# Design review: a minibinder for the SCP2 domain of mouse peroxisomal multifunctional enzyme type 2

Target SCP2 domain: SALVFGEIGRRLKSVGREVVKKANAVFEWHITKGGTVAAKWTIDLKSGSGEVYQGPAKGSADVTIIISDEDFMEVVFGKLDPQKAFFSGRLKARGNIMLSQKLQMILKDYAKL

Starting binder: SNSEEEEELQEALEELDEALEKFMKKNKGKKNEKVQQVVVFAYIIIIMGELLGLDPKDMRKEIKDFIKELQ

Backbone model:
């Protein structure tokens, strides 16, 4: 999973400003092995062009995602549908109530494309 | 300028907005945490699609698959 987070970090150099504007949130990923958290990764999309780093969010996370290392890699490589993982409980997501408003804004901006 | 793919993605995003609204209404008075988790996941799909560089056709597919699961 570390390679995927590294690639996201590299991609932020080109698309980060735009994604930060849309997201305006901090994502904390809990990657598990055998039911225990084996690694944490933070994708900070709240300021600047964004940042990816290993470890928990330095401040507060707005979104927390819990997924096994195996399932994460299967989703990334297209072998596991992410919605299927979510509805079966293999991917768990938590966030604050303000994300509903953020999502509405994102959908409105996409509709203008 | 841009093509059927971008228009089809826009239509799918409008469909997603409607599907989420129906889902939230259907689940009003139930566990707010579960409704919130679904909204959070929809948010994750959209933002991670941007970060991973999905083109409009692939993004549309992910959105349509998610809508099917809500129904």
């Amino acid at each position: 999973s570390a390679l995927v987070f590294g690639e996201i970090g590299r991609r932020l150099k080109s698309v980060g400003r735009e994604v930060v504007k849309k997201a305006n949130a901090v994502f904390e990923w809990h990657i598990t092995k055998g039911g225990t958290v084996a690694a944490k990764w933070t994708i900070d999309l709240k300021s600047g062009s964004g940042e990816v780093y290993q470890g928990p969010a330095k401040g507060s996370a707005d979104v927390t995602i819990i997924i096994s290392d195996e399932d994460f890699m299967e989703v990334v490589f297209g072998k596991l549908d992410p919605q299927k993982a979510f509805f079966s409980g293999r991917l768990k997501a938590r966030g604050n109530i303000m994300l509903s408003q953020k999502l509405q804004m994102i959908l409105k901006d996409y509709a203008k494309l | 300028s841009n093509s059927e793919e971008e228009e089809e993605l826009q239509e799918a995003l409008e469909e997603l907005d409607e599907a989420l609204e129906k889902f939230m209404k259907k689940n009003k008075g139930k566990k707010n945490e579960k409704v919130q988790q679904v909204v959070v996941f929809a948010y994750i799909i959209i933002i991670m699609g941007e970060l991973l560089g999905l083109d409009p056709k692939d993004m549309r597919k992910e959105i349509k698959d998610f809508i099917k699961e809500l129904q």

The site is a largely hydrophobic surface formed by the target's helices and strands. The binder has three helices and lays helix 2 along this surface, with its Y43 among target A23, F27, L99 and L103. Binder helix 1 runs beside target L107, Y110 and A111, while helix 3 meets target P82, Q83 and F87. All structures and binding effects here are computed predictions, not experimental measurements.

Trial 1. The binder changes E21→Q, A42→G and E50→M probably underperform the starting design in silico, so it remains the running best. In helix 2, M50 gives up a salt bridge to target K22 and a hydrogen bond to target Y110, resting instead against target K22 and L113. Binder Q21 and G42 only graze the target, though glycine may make helix 2 less stable. The effects of the three cannot be separated.

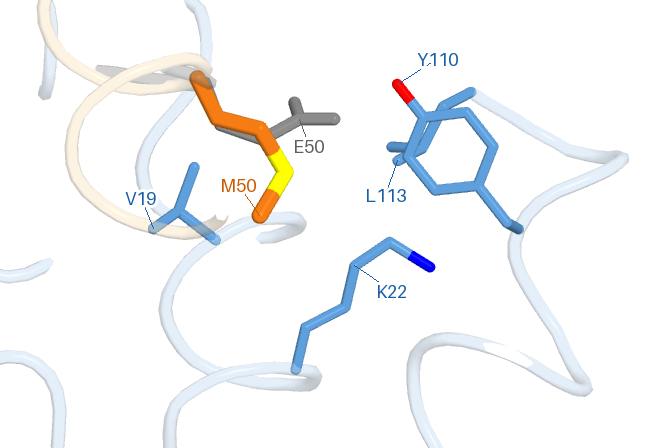
Binder E50→M near target V19, K22, Y110 and L113, with the old side chain gray, the new one orange and target residues blue. Throughout, dashed lines are the polar contacts of just the one model drawn; the text goes by what most predictions agree on, which may be fewer bonds.

Trial 2. Together, M24→A, V40→T and E62→Q are predicted to stabilize the complex, and all are carried forward. In helix 2, T40 keeps valine's contacts with target A93, R94, G95 and L99 and adds a hydrogen bond to the G95 backbone. Threonine offers a hydroxyl in nearly the same shape, a plausible but unisolated source of the gain. Binder position 24 has no lasting target contact either way, and Q62 loosens the contact with target P82.

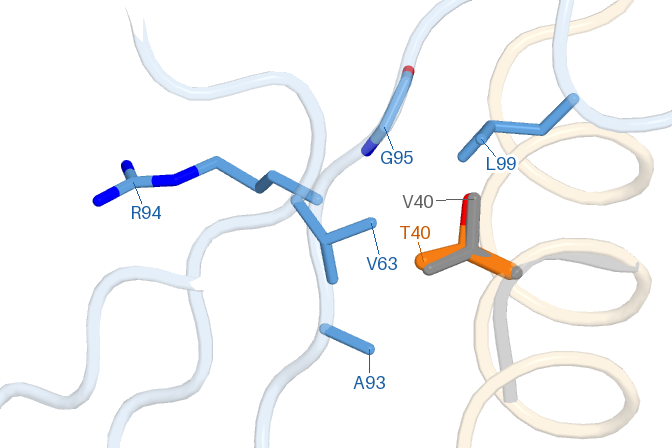
Binder V40→T with target V63, A93, R94, G95 and L99.

Trial 3. With Q10→L, Q37→W and T40→H, the design scores far below the running best and is dropped. The binder can no longer be placed reliably, so its new contacts are unknown. Beforehand, binder Q10 meets target A111, Q37 skims target F86 and A93, and T40 fits against the target strand at G95. Larger rings at binder positions 37 and 40 may crowd that strand.

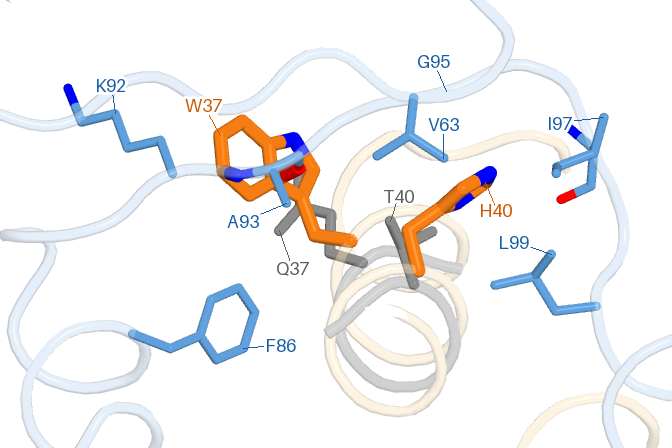
Binder T40→H and Q37→W with target F86, A93, G95 and L99.

Trial 4. V38→K alone scores level with the running best and is not kept. Valine at this helix 2 position touches target F86, and the longer lysine also reaches F87. Its hydrocarbon stem can presumably stand in for valine against these rings, but the extra reach brings no predicted benefit.

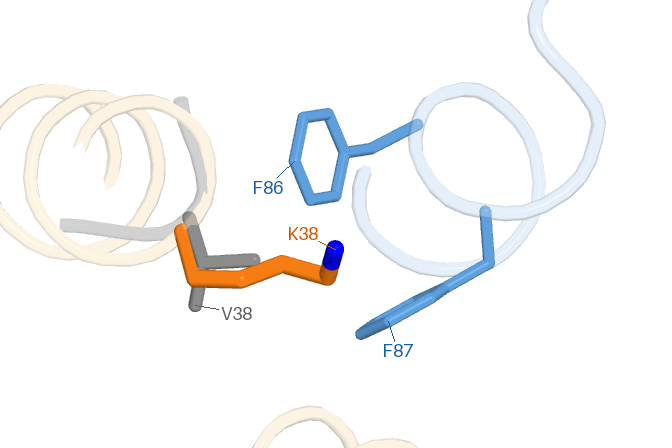
Binder V38→K beside target F86 and F87.

Trial 5. D17→L, V39→F and I44→F leave predicted stability about the same, and the running best stands. In helix 1, L17 trades a hydrogen bond to target Q104 for simple contact and stays against L107. In helix 2, F39 meets target S100 as valine does, while F44 keeps target I65 and exchanges V63 for F27 and W29. The added hydrophobic bulk seems to rearrange the fit without improving it.

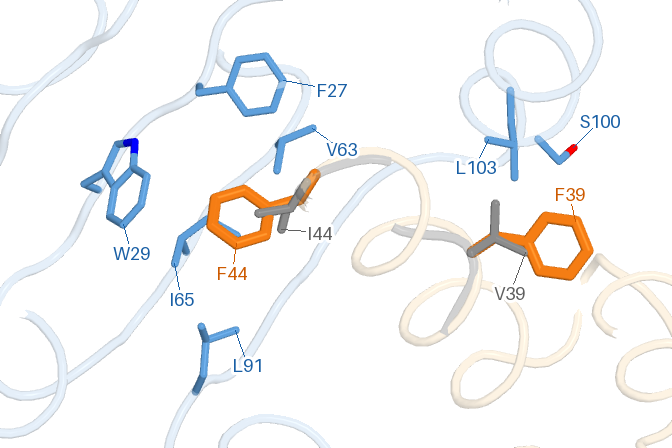
Binder I44→F and V39→F with target F27, W29, V63, I65 and S100.

Trial 6. L51→Y underperforms in silico by a wide margin and is discarded. Near the end of helix 2, leucine nestles among target I8, V19 and I43, with a backbone hydrogen bond to target R11. The tyrosine variant yields no dependable bound arrangement. A likely reading is that this aliphatic pocket cannot take a longer, rigid side chain with a polar tip.

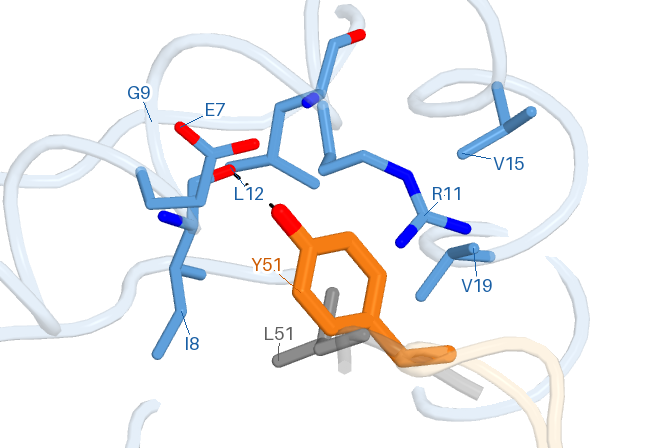
Binder L51→Y among target I8, R11, L12, V15 and V19.

Trial 7. I46→W, E50→S and F66→S are predicted to destabilize the complex severely, and none is kept. The binder shifts on the target. Its W46 only brushes target K22, whereas isoleucine lightly touches target L103, I106, L107 and Y110. Binder S50 retains the backbone hydrogen bond to target R11 but loses the links to K22 and Y110, and S66 in helix 3 keeps target F87 but loses Q83. Adding bulk in one place while removing it in others may unseat the binder.

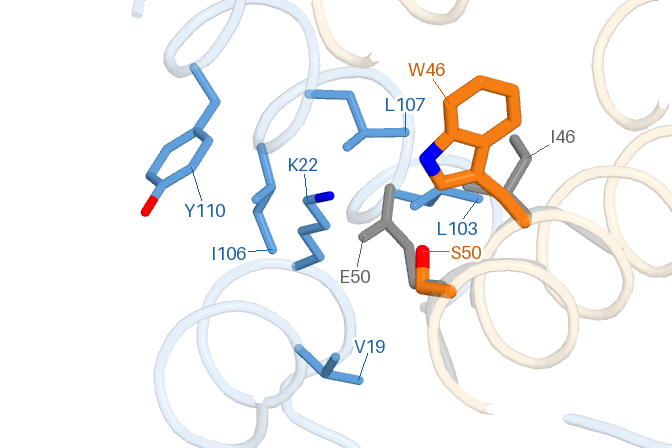
Binder E50→S and I46→W with target K22, L103, I106, L107 and Y110.

Trial 8. Q10→L, K31→M and M48→Y perform on a par with the running best in silico and are not adopted. In helix 2, Y48 keeps methionine's contacts with target W29 and I43, adds F27 and forms a hydrogen bond with W29. Binder L10 adds target Y110, and the loop residue M31 settles against target I97. Meanwhile binder Y43 loses target A23 and K102, so gains and losses may cancel.

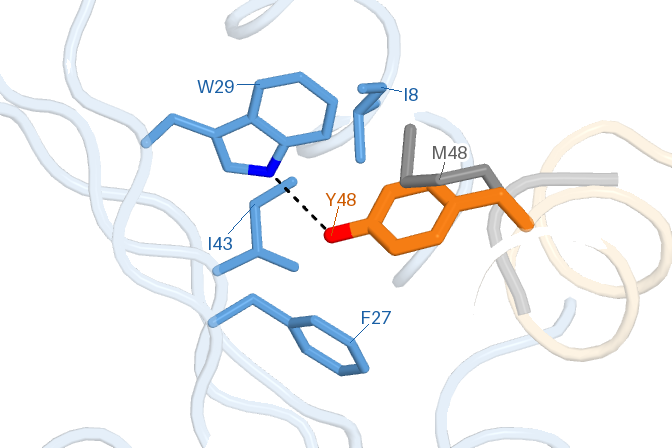
Binder M48→Y with target I8, F27, W29 and I43.

Trial 9. D65→S scores about even with the running best, which is retained. Both side chains lie against target Q83 from helix 3, and serine adds a hydrogen bond to it. Such a bond may be worth little where water can compete for the same partners.

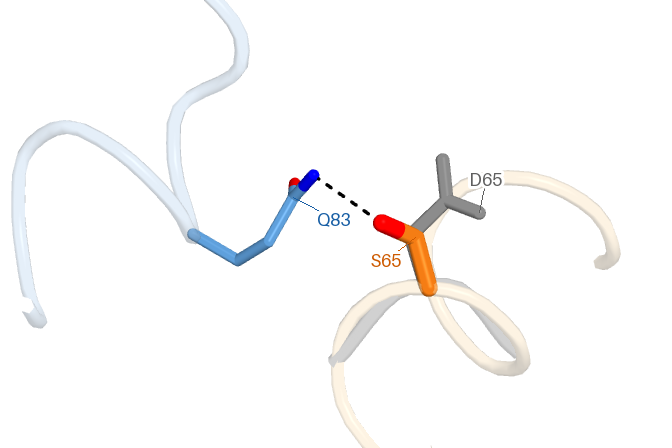
Binder D65→S beside target Q83.

Trial 10. Q10→E, Y43→F and I44→F make no clear difference to predicted stability and are left behind. Binder E10 stays on target A111. Lacking the hydroxyl, binder F43 loses the hydrogen bond to the target A23 backbone; it remains in the pocket but exchanges target L103 and I106 for I97. Binder F44 again reaches target F27 and W29. The neutral result could conceal opposing effects of these neighboring changes.

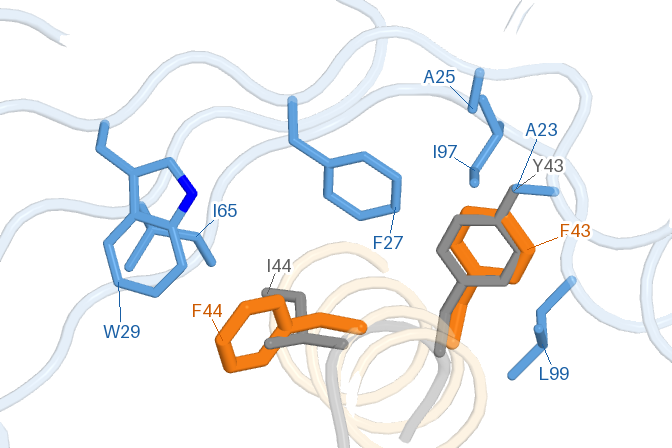
Binder Y43→F and I44→F with target A23, F27, W29, I65, I97 and L99.

Trial 11. The combination F41→L, E50→Q and L70→S scores far below the running best and is rejected. In helix 2, F41 spans target P82, Q83, F86 and L91, whereas leucine reaches only Q83 and F86. Binder Q50 keeps its hydrogen bonds but cannot form the salt bridge to target K22, and S70 in helix 3 touches target F87. Underfilling the space around position 41 is a reasonable explanation, although that change is not tested alone.

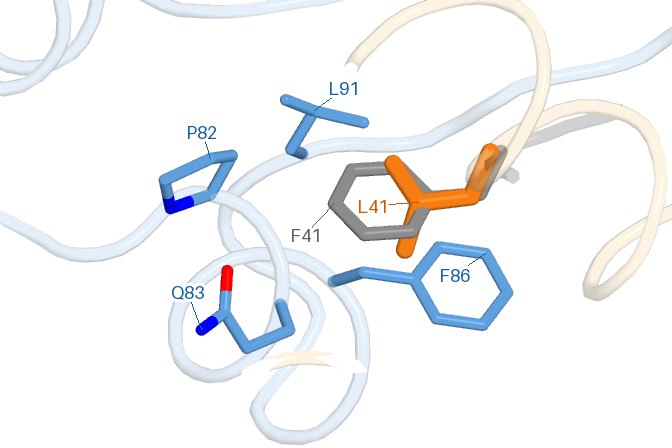
Binder F41→L with target P82, Q83, F86 and L91.

Trial 12. V38→W neither outperforms nor underperforms the running best in silico, so valine stays. Like lysine, tryptophan extends the contact from target F86 to F87. That such different side chains fare alike suggests a roomy position at the rim of the interface.

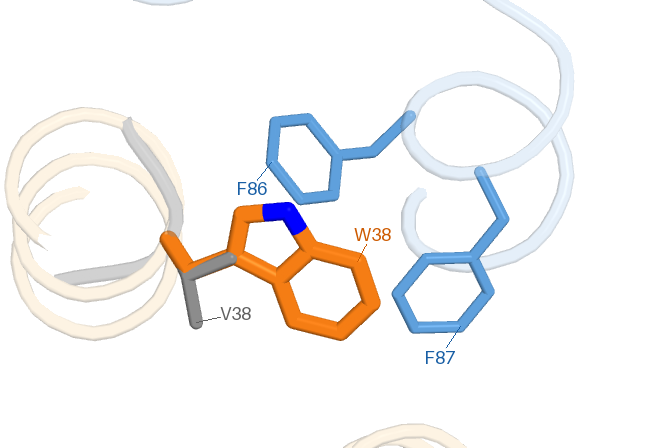
Binder V38→W beside target F86 and F87.

Trial 13. With Y43→F, E50→Y and D58→E, the design outperforms the running best in silico and replaces it. Binder F43 loses the hydrogen bond to target A23 but, with I44 beside it this time, keeps all of tyrosine's other contacts, including target L103 and I106. Binder Y50 exchanges glutamate's polar links for contact with target E18, V19 and K22, so the salt bridge appears dispensable. E58 in helix 3 stays off the target. Better nonpolar fit at position 43, 50 or both may explain the gain.

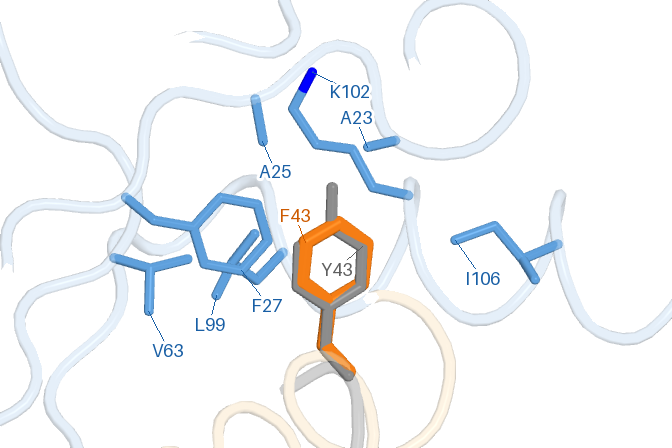
Binder Y43→F among target A23, A25, F27, V63, L99, K102 and I106.

Trial 14. Q10→R, D17→L and F43→Y are predicted to destabilize the complex, leaving the running best in place. In helix 1, R10 moves its hydrogen bond from the backbone of target A111 to that of Y110, and L17 adds contact with target Q104. Binder Y43 regains its bond to target A23, yet that may not repay the cost of burying a hydroxyl. The helix 1 changes could also be responsible.

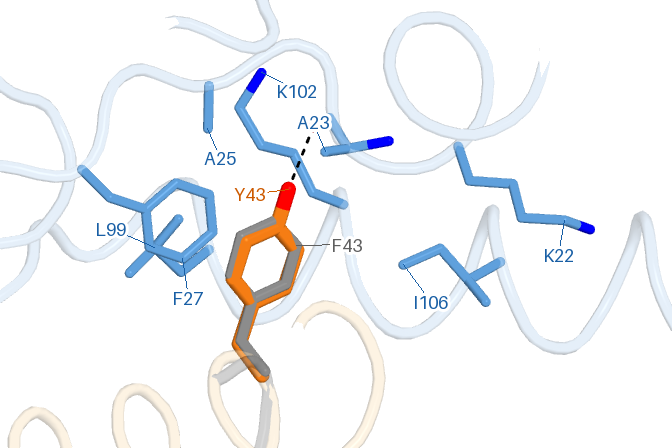
Binder F43→Y among target A23, A25, F27, L99, K102 and I106.

Trial 15. On its own, F43→W scores far below the running best and is not retained. Tryptophan gains a hydrogen bond to the backbone of target L99 but loses the target strand residues A25 and V63, and binder I44 loses target F27. The larger ring probably cannot seat itself against the strands as phenylalanine does.

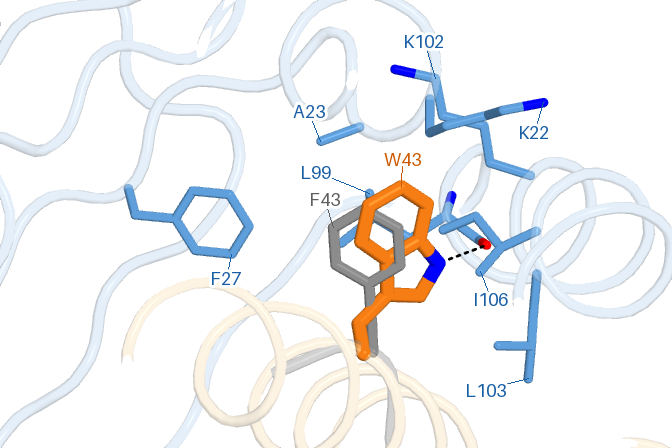
Binder F43→W among target A23, F27, L99, K102, L103 and I106.

Trial 16. D55→S scores slightly above the running best and is carried forward. This binder loop position makes no persistent target contact as either residue. Elsewhere, binder L52 regains target I8 and binder F66 regains target Q83, while binder Q37 loses target F86. The contacts offer no direct explanation for the small gain.

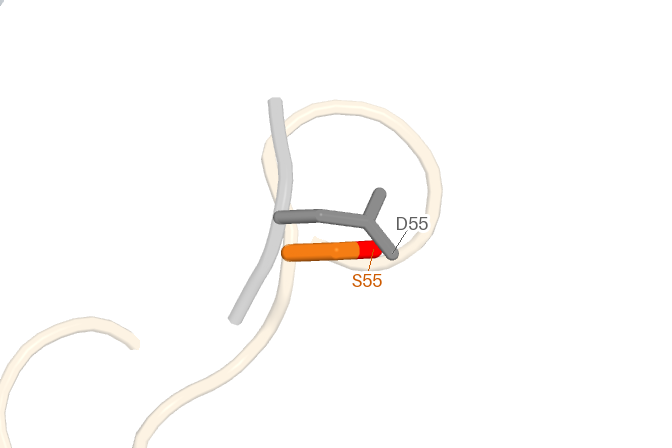
Binder D55→S, with no target residue near enough to be drawn.

The design from trial 16 is the best overall. It carries M24→A, V40→T, Y43→F, E50→Y, D55→S, D58→E and E62→Q, far outperforms the starting design in silico, and has a confidently predicted interface.

Final binder: SNSEEEEELQEALEELDEALEKFAKKNKGKKNEKVQQVVTFAFIIIIMGYLLGLSPKEMRKQIKDFIKELQ

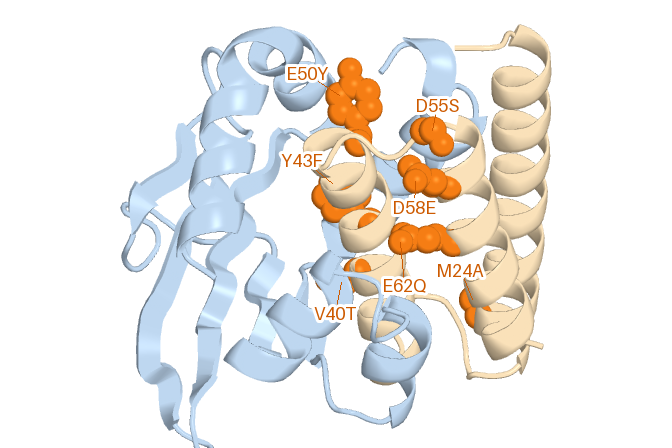
The whole final complex, with the target pale blue, the binder pale orange and side chains that differ from the start as orange spheres.

The predictions favor a closely fitted, mostly hydrophobic helix 2. At its center they favor phenylalanine at binder position 43, between the target's strands and its L99 to I106 helix, with tyrosine also accommodated. They favor leucine at position 51, against target I8, L12 and V19. On the weaker evidence of combined changes, they favor a compact threonine at 40 that bonds to the target G95 backbone, phenylalanine at 41 against target F86 and L91, and tyrosine at 50, which finally rests on target V19 and L113.

Binder I44, I47 and M48 complete the nonpolar core around target F27. On the flanks, binder L13 covers target L107 and Y110, and binder F66 covers target Q83 and F87. Binder positions 38 and 65 tolerate the substitutions tried, and designs with aromatic rings at 39, 44 or 48 show no net predicted gain.

The predictions most clearly disfavor tryptophan at binder position 43 and tyrosine at 51. More tentatively, they argue against bulky rings at 37, 40 and 46 and against shrinking F41 or F66. Side chains sized to their pockets appear to matter more here than extra contacts or hydrogen bonds.